User: What surface does this minibinder cover on its target, the biotin carboxyl carrier protein of acetyl-CoA carboxylase?

Target: MAEKRIKSPLPGIFYRRPDPDSDPYVNEGDRVNEGDVVGIVGVMKSFHEIKADASGRIVRFEVENEDPVQAGQDIAILDG

Starting binder: SGVEDMSPRMKRIFYKTLSLAKKGKVDEARAILEKLTNEEKGPIFVNLLLEGKKQGNKRAARIARRLLKEFRAQ

The two are predicted to dock like this:
């Protein structure tokens, strides 16, 4: 199965965790299922979940925590 | 969907704010942004950070992050 890419649904600031005091949703090397939350994107006070759209292992993140992102930008690589 | 999708008014505000942030003029940038609604501030901040990263301008990025934190805390 070829690599799949998890993409940001919206422009905003990417976060690996739900808040500064929490652990990241997932780490590189973790397996995820379709629908699992892998990060959030937002700005000001509006945030949206970024979900895996397939099952697989997180090979790497393409963006860093707190990076700005555009809609459709690659967030992470899954290896099925 | 970035700056090119903004109204002419919002583009003028974006470029002015970017210029001020690149020059380190935090108080002037803050004064402009204070007048915006949260809905208007969001796209400005996202694009300031994107442009700062694209240009490698650490000062502009730092000031944009500082001001974002200030307005989110209000």
């Amino acid at each position: 199965m070829a690599e799949k890419r998890i993409k940001s649904p919206l422009p905003g600031i990417f976060y690996r965790r739900p808040d500064p005091d929490s652990d990241p949703y997932v780490n590189e090397g973790d397996r995820v299922n379709e629908g699992d939350v892998v990060g959030i994107v937002g700005v000001m006070k509006s945030f949206h979940e970024i979900k895996a759209d397939a099952s697989g292992r997180i090979v790497r993140f393409e963006v860093e925590n707190e990076d700005p992102v555009q809609a459709g930008q690659d967030i992470a690589i899954l290896d099925g | 969907s970035g700056v090119e999708d903004m109204s002419p008014r919002m583009k003028r505000i974006f470029y002015k704010t970017l210029s001020l942030a690149k020059k380190g003029k935090v108080d002037e940038a803050r004064a402009i942004l204070e007048k915006l609604t949260n809905e208007e501030k969001g796209p400005i901040f996202v694009n300031l950070l994107l442009e700062g990263k694209k240009q490698g301008n650490k000062r502009a990025a730092r000031i944009a992050r500082r001001l974002l934190k200030e307005f989110r805390a209000q």

Reply: It covers several strands and their adjoining loops. Binder helix 3 lies across target G12, I13, V43, M44 and P68 and forms a salt bridge with D67, while helix 4 reaches target Y15, M44, F47 and E66. All structures and binding effects here come from computation, not measurement.

User: Would you keep or drop R65->M, in helix 4?

Reply: Keep it; predicted binding improves, making this mutant the parent, the design that further replacements build on. Arginine hydrogen-bonds to the backbone of target E66, whereas methionine rests against that residue. Binder K69 also gains a salt bridge with E66, which may be part of the benefit.

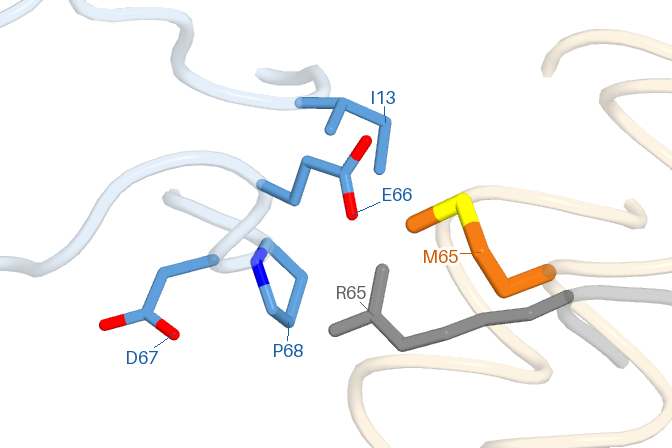
R65->M beside target I13, E66, D67 and P68, with the old side chain gray, the new one orange and target residues blue. In every panel, a dashed line is a polar contact in that particular model; the text counts only contacts that most of the models share.

User: Does R72->E, also in helix 4, weaken or strengthen the grip?

Reply: It strengthens the predicted grip, and this mutant becomes the parent. Both side chains touch target M44, but glutamate trades a hydrogen bond to target Y15 for one to the M44 backbone, and its own backbone bonds to target K45. Binder N38 and L68 also settle against target M44 and V43, respectively, suggesting a closer fit around this loop.

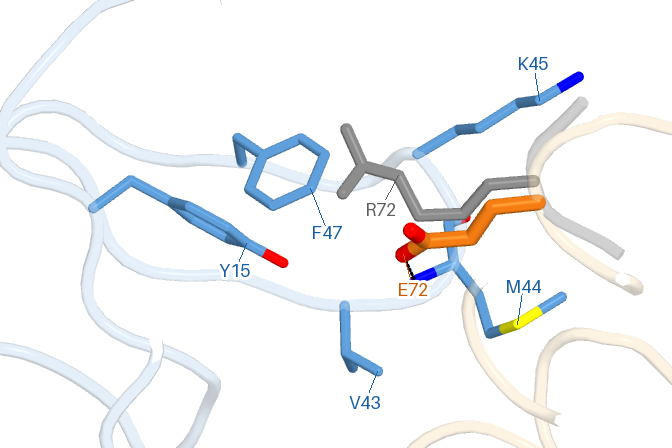
R72->E with target Y15, V43, M44, K45 and F47.

User: Would swapping the parent for the loop mutant T37->N improve binding?

Reply: No, it is predicted to be a lateral change, so the parent stays. Neither small polar residue has a lasting contact with the target.

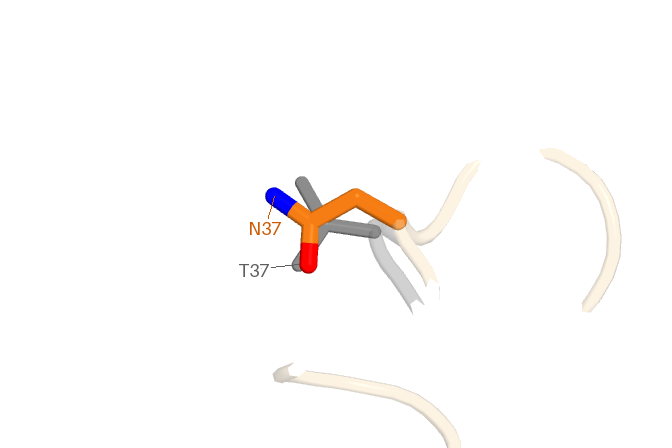
T37->N, with no target residue near enough to show.

User: Might L50->M, in helix 3, bind more poorly?

Reply: No; similar binding is expected. Both side chains lie against target P68, V69 and Q70, so methionine seems to do the same hydrophobic job. Leucine stays.

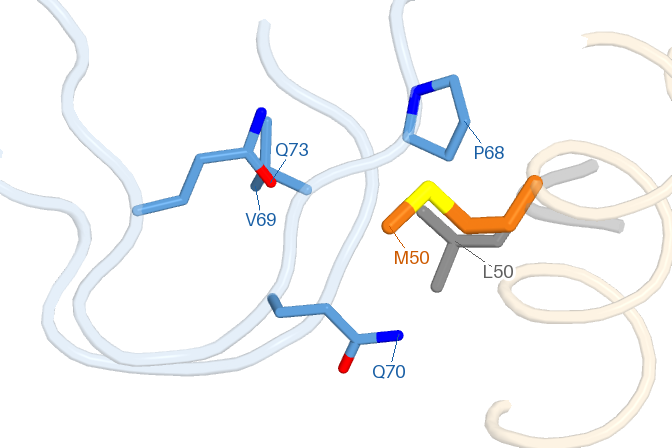
L50->M beside target P68, V69 and Q70.

User: Would you keep or drop F45->E, in helix 3?

Reply: Drop it; predicted binding suffers badly. Phenylalanine leans on target M44, while glutamate finds no stable partner. A charged group is probably a poor substitute for a ring beside that nonpolar side chain, even though binder L68 picks up target I13.

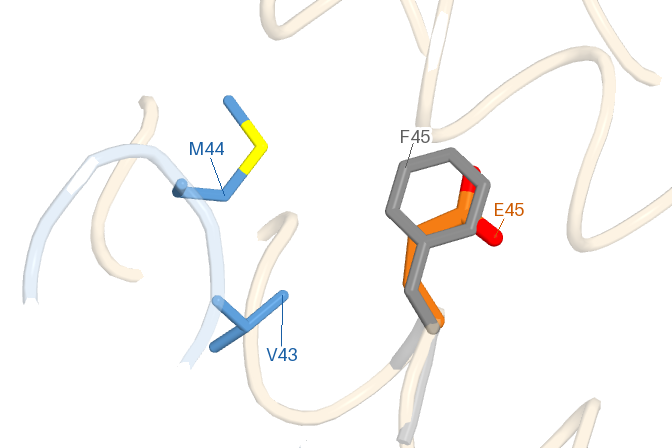
F45->E near target V43 and M44.

User: Does F45->I weaken or strengthen the grip?

Reply: It weakens the modelled grip. Isoleucine is hydrophobic but only grazes target M44, which suggests that the ring's reach matters too.

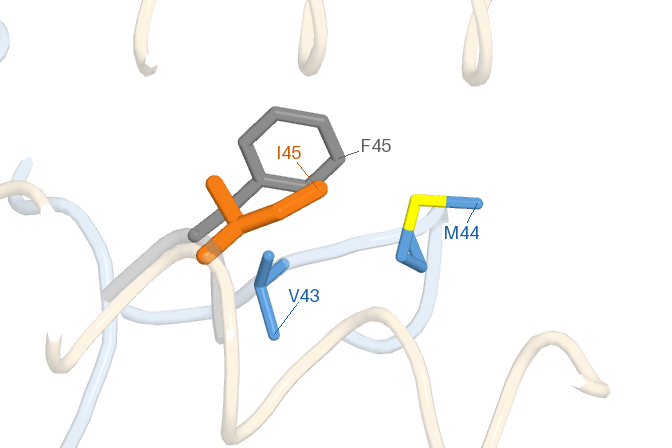
F45->I near target V43 and M44.

User: Would F71->I, in helix 4, improve on the parent?

Reply: No, it is a predicted setback. The ring rests on target M44, which isoleucine hardly reaches. Binder L68 also loses M44, and the backbone of binder Q74 loses its hydrogen bond to target K45, so the smaller residue may loosen the whole helix end.

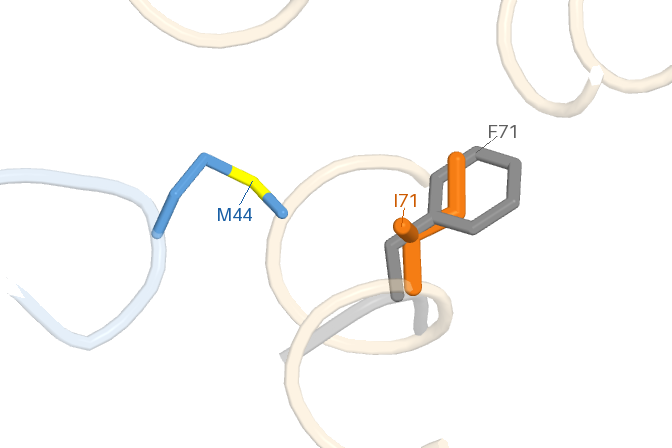
F71->I beside target M44.

User: Might F45->V bind more poorly?

Reply: Yes, much poorer binding is expected. Valine seems too short to maintain the ring's contact with target M44. Binder L68 shifts from M44 to target I13, binder L49 loses I13, and the salt bridge from binder K69 to target E66 disappears.

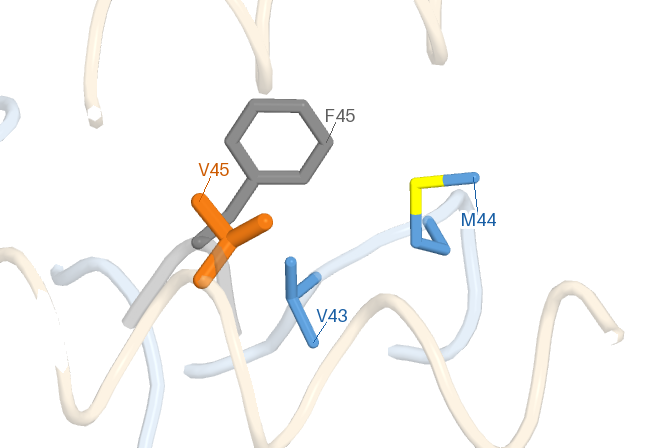
F45->V near target V43 and M44.

User: Would you keep or drop E72->Q?

Reply: Either way; predicted binding hardly shifts, so glutamate stays. Glutamine still touches target M44 and hydrogen-bonds to its backbone, although the bond to target K45 lapses and binder L68 leaves target V43. The negative charge itself appears dispensable.

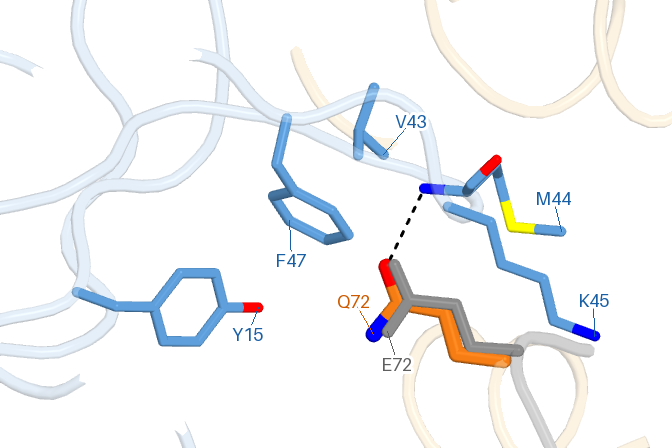
E72->Q with target Y15, V43, M44, K45 and F47.

User: Does G52->L, in helix 3, weaken or strengthen the grip?

Reply: It strengthens the computed grip, and this mutant is the new parent. Neither residue holds a contact with the target, so contacts don't explain the gain. Leucine favors helices more than glycine does and might steady this one.

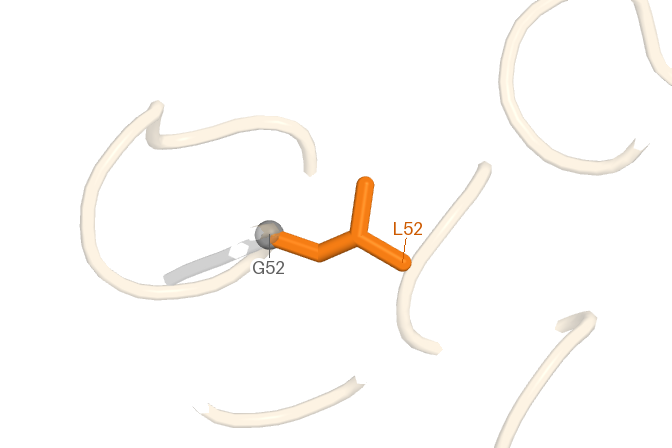
G52->L, with no target residue near enough to show.

User: Would taking F14->Y, in helix 1, improve binding?

Reply: No, the prediction is a sideways move, and phenylalanine stays. With or without the hydroxyl, this ring makes no consistent contact with the target.

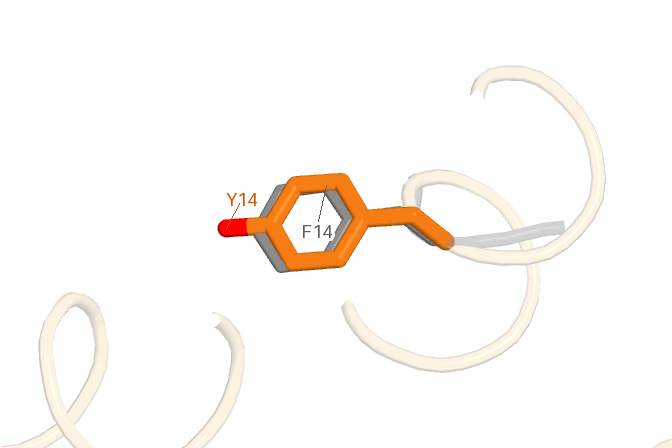
F14->Y, with no target residue near enough to show.

User: Might K53->I, in helix 3, bind more poorly?

Reply: Yes, far poorer binding is expected. Lysine forms a salt bridge with target D67 and touches P68. Isoleucine cannot pair with the acid, and the binder shifts position, bringing this residue against target G12, P68 and Q70, with a backbone hydrogen bond to Q70. Other helix 3 contacts rearrange, with binder N38 and K41 leaving target M44. The new packing apparently fails to compensate.

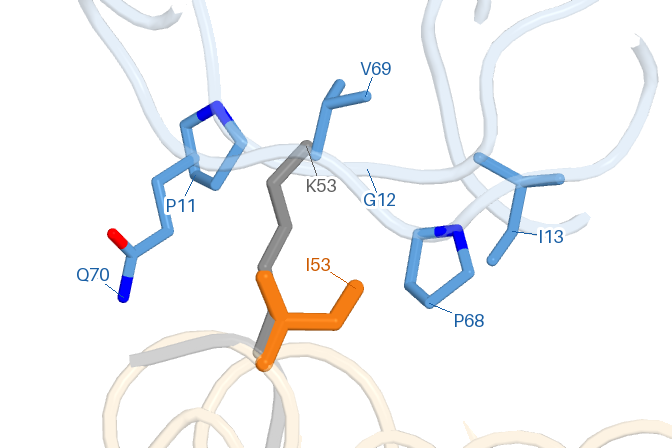
K53->I, with the old binder overlaid on the new pose, near target P11, G12, I13, P68, V69 and Q70.

User: Would you keep or drop K41->F, in helix 3?

Reply: Drop it; modelled binding falls sharply. Lysine touches target M44, and the ring reaches both M44 and V43. However, binder N38 loses M44, binder L68 loses V43, and binder E72 loses its hydrogen bond to the M44 backbone. The ring's bulk probably disturbs its neighbors' fit.

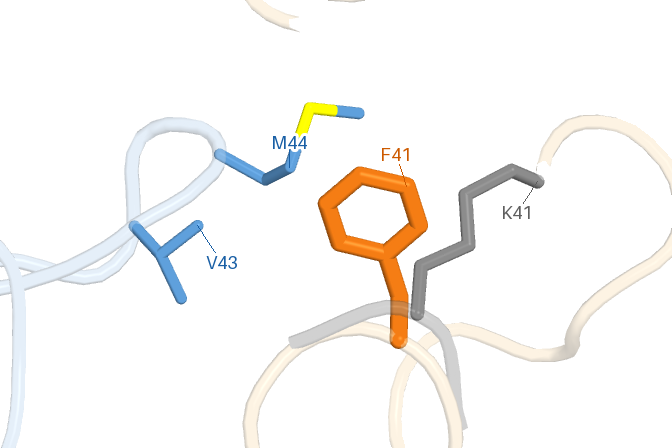
K41->F beside target V43 and M44.

User: Does E72->I weaken or strengthen the grip?

Reply: It is predicted to weaken it. Isoleucine still lies against target M44, but its side chain cannot hydrogen-bond to that backbone as glutamate and glutamine do, which likely accounts for the loss.

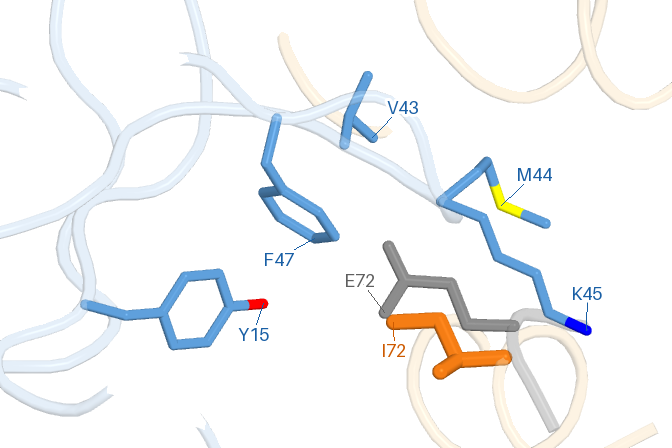
E72->I with target Y15, V43, M44, K45 and F47.

User: Would swapping the parent for V46->I, in helix 3, be an improvement?

Reply: No, computed binding is about level, so valine stays. Isoleucine retains target G12 and V43 and adds P11. There seems to be room for the extra carbon, but little reward.

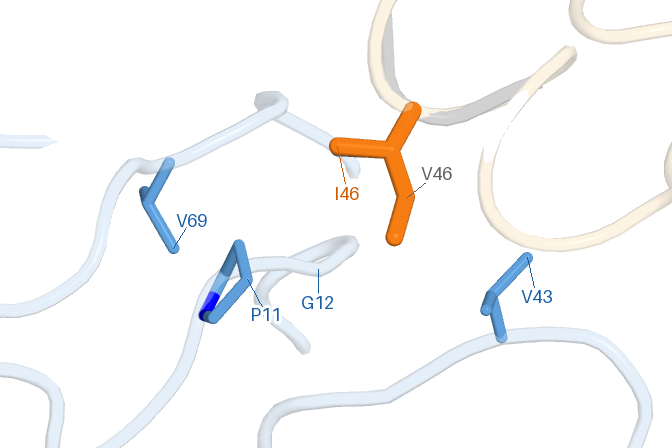
V46->I among target P11, G12, V43 and V69.

User: Might K53->Y bind more poorly?

Reply: No; comparable binding is predicted, and lysine stays. Tyrosine replaces the salt bridge to target D67 with a hydrogen bond and lies against both D67 and P68. Set beside the isoleucine mutant, this suggests that D67 wants a polar partner, charged or not.

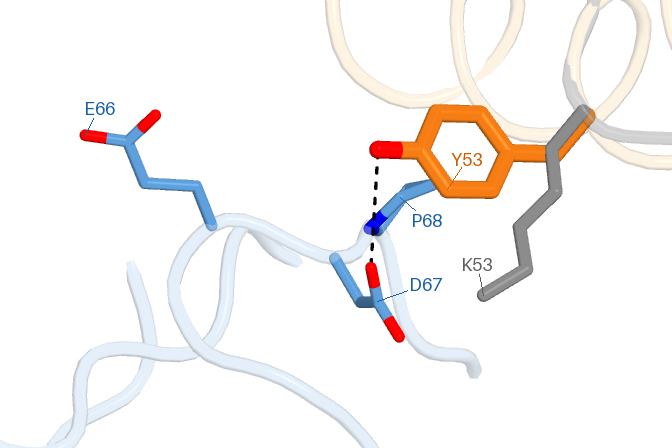
K53->Y beside target E66, D67 and P68.

User: Would you keep or drop L68->R, in helix 4?

Reply: Drop it; binding is expected to suffer. Leucine covers target V43 and M44, whereas arginine keeps V43, loses M44 and hydrogen-bonds to target Y15. Although binder F45 gains contact with M44, a charge probably suits this nonpolar patch less well.

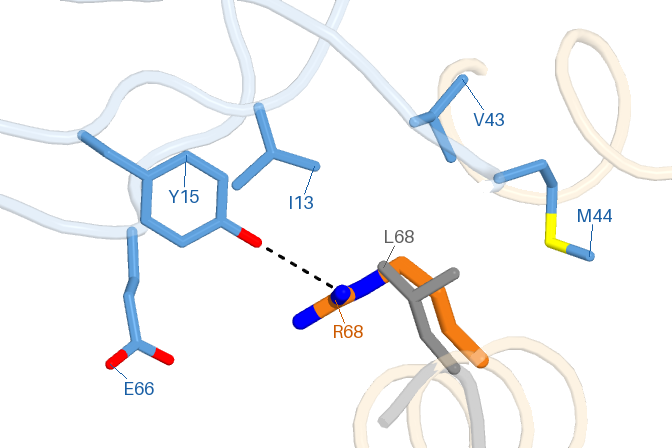
L68->R among target I13, Y15, V43, M44 and E66.

User: Does G42->I, in helix 3, weaken or strengthen the grip?

Reply: It greatly weakens the predicted grip. Glycine only brushes target V43 and M44, while isoleucine presses on both. Some contacts form elsewhere, but binder K41, V46 and L50 lose target M44, V43 and V69, respectively. The added side chain may wedge the helix out of its close fit.

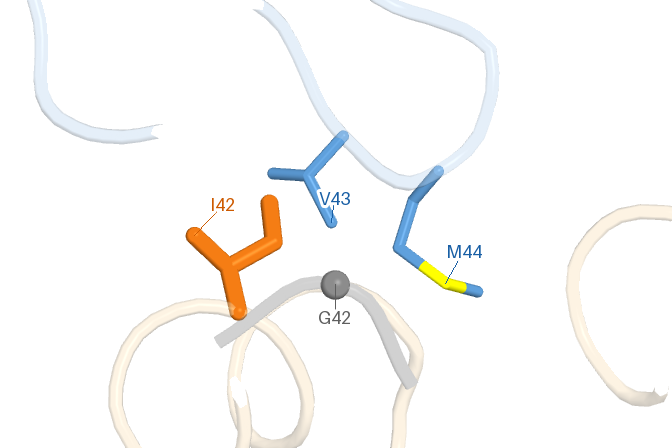
G42->I beside target V43 and M44.

User: Would E72->F improve on the parent?

Reply: No, it is a large predicted setback. The ring meets target M44 and F47 but forfeits the hydrogen bond to the M44 backbone, and binder L68 loses target V43. Bulk may compound the cost of the missing bond.

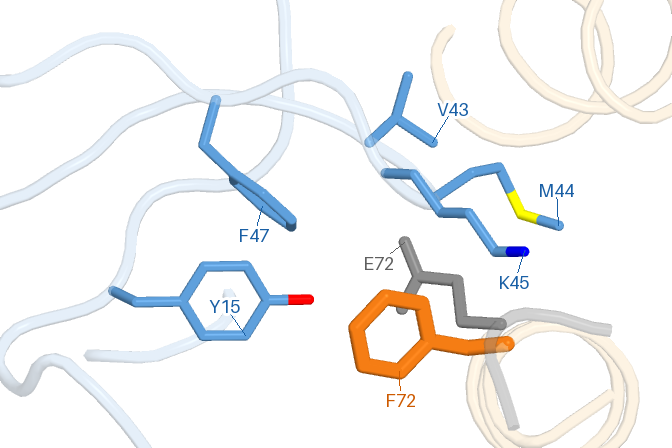
E72->F with target Y15, V43, M44, K45 and F47.

User: Which design comes out best, and what does this target want from a binder?

Reply: The best carries R65->M, R72->E and G52->L. It is predicted to bind far better than the start, with a confidently modelled interface.

Its sequence: SGVEDMSPRMKRIFYKTLSLAKKGKVDEARAILEKLTNEEKGPIFVNLLLELKKQGNKRAARIAMRLLKEFEAQ

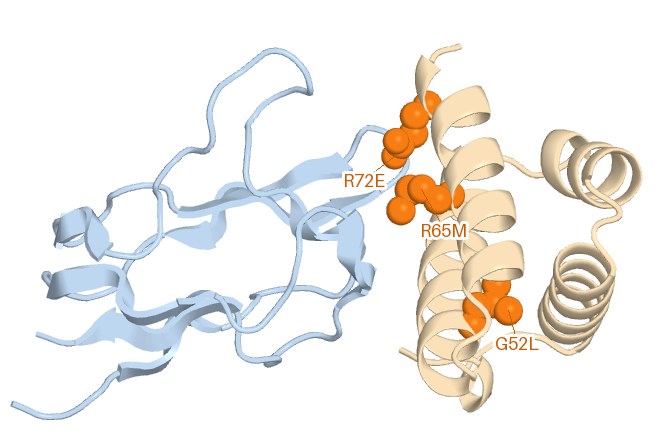
The final complex, with the target pale blue, the binder pale orange and side chains that differ from the start as orange spheres.

The predictions favor a binder that surrounds target V43 and M44, here using binder N38, K41, V46, L68, F71 and E72. On the binder, they prefer phenylalanine to the smaller residues tried at 45 and 71, although F45 does not touch M44 in every model. Position 68 does better with leucine than arginine, and 72 with glutamate or glutamine hydrogen-bonding to the M44 backbone.

Along target E66 to Q70, they favor hydrophobic packing from binder L49, M65 and leucine or methionine at 50. The acids there take polar partners: binder K69 for target E66, and lysine or tyrosine at binder 53 for target D67.

They argue against bulk at binder G42, phenylalanine at 41, and purely nonpolar side chains at 53 or 72. Several such replacements add contacts while displacing existing ones, so each is best judged by its effect on the whole interface.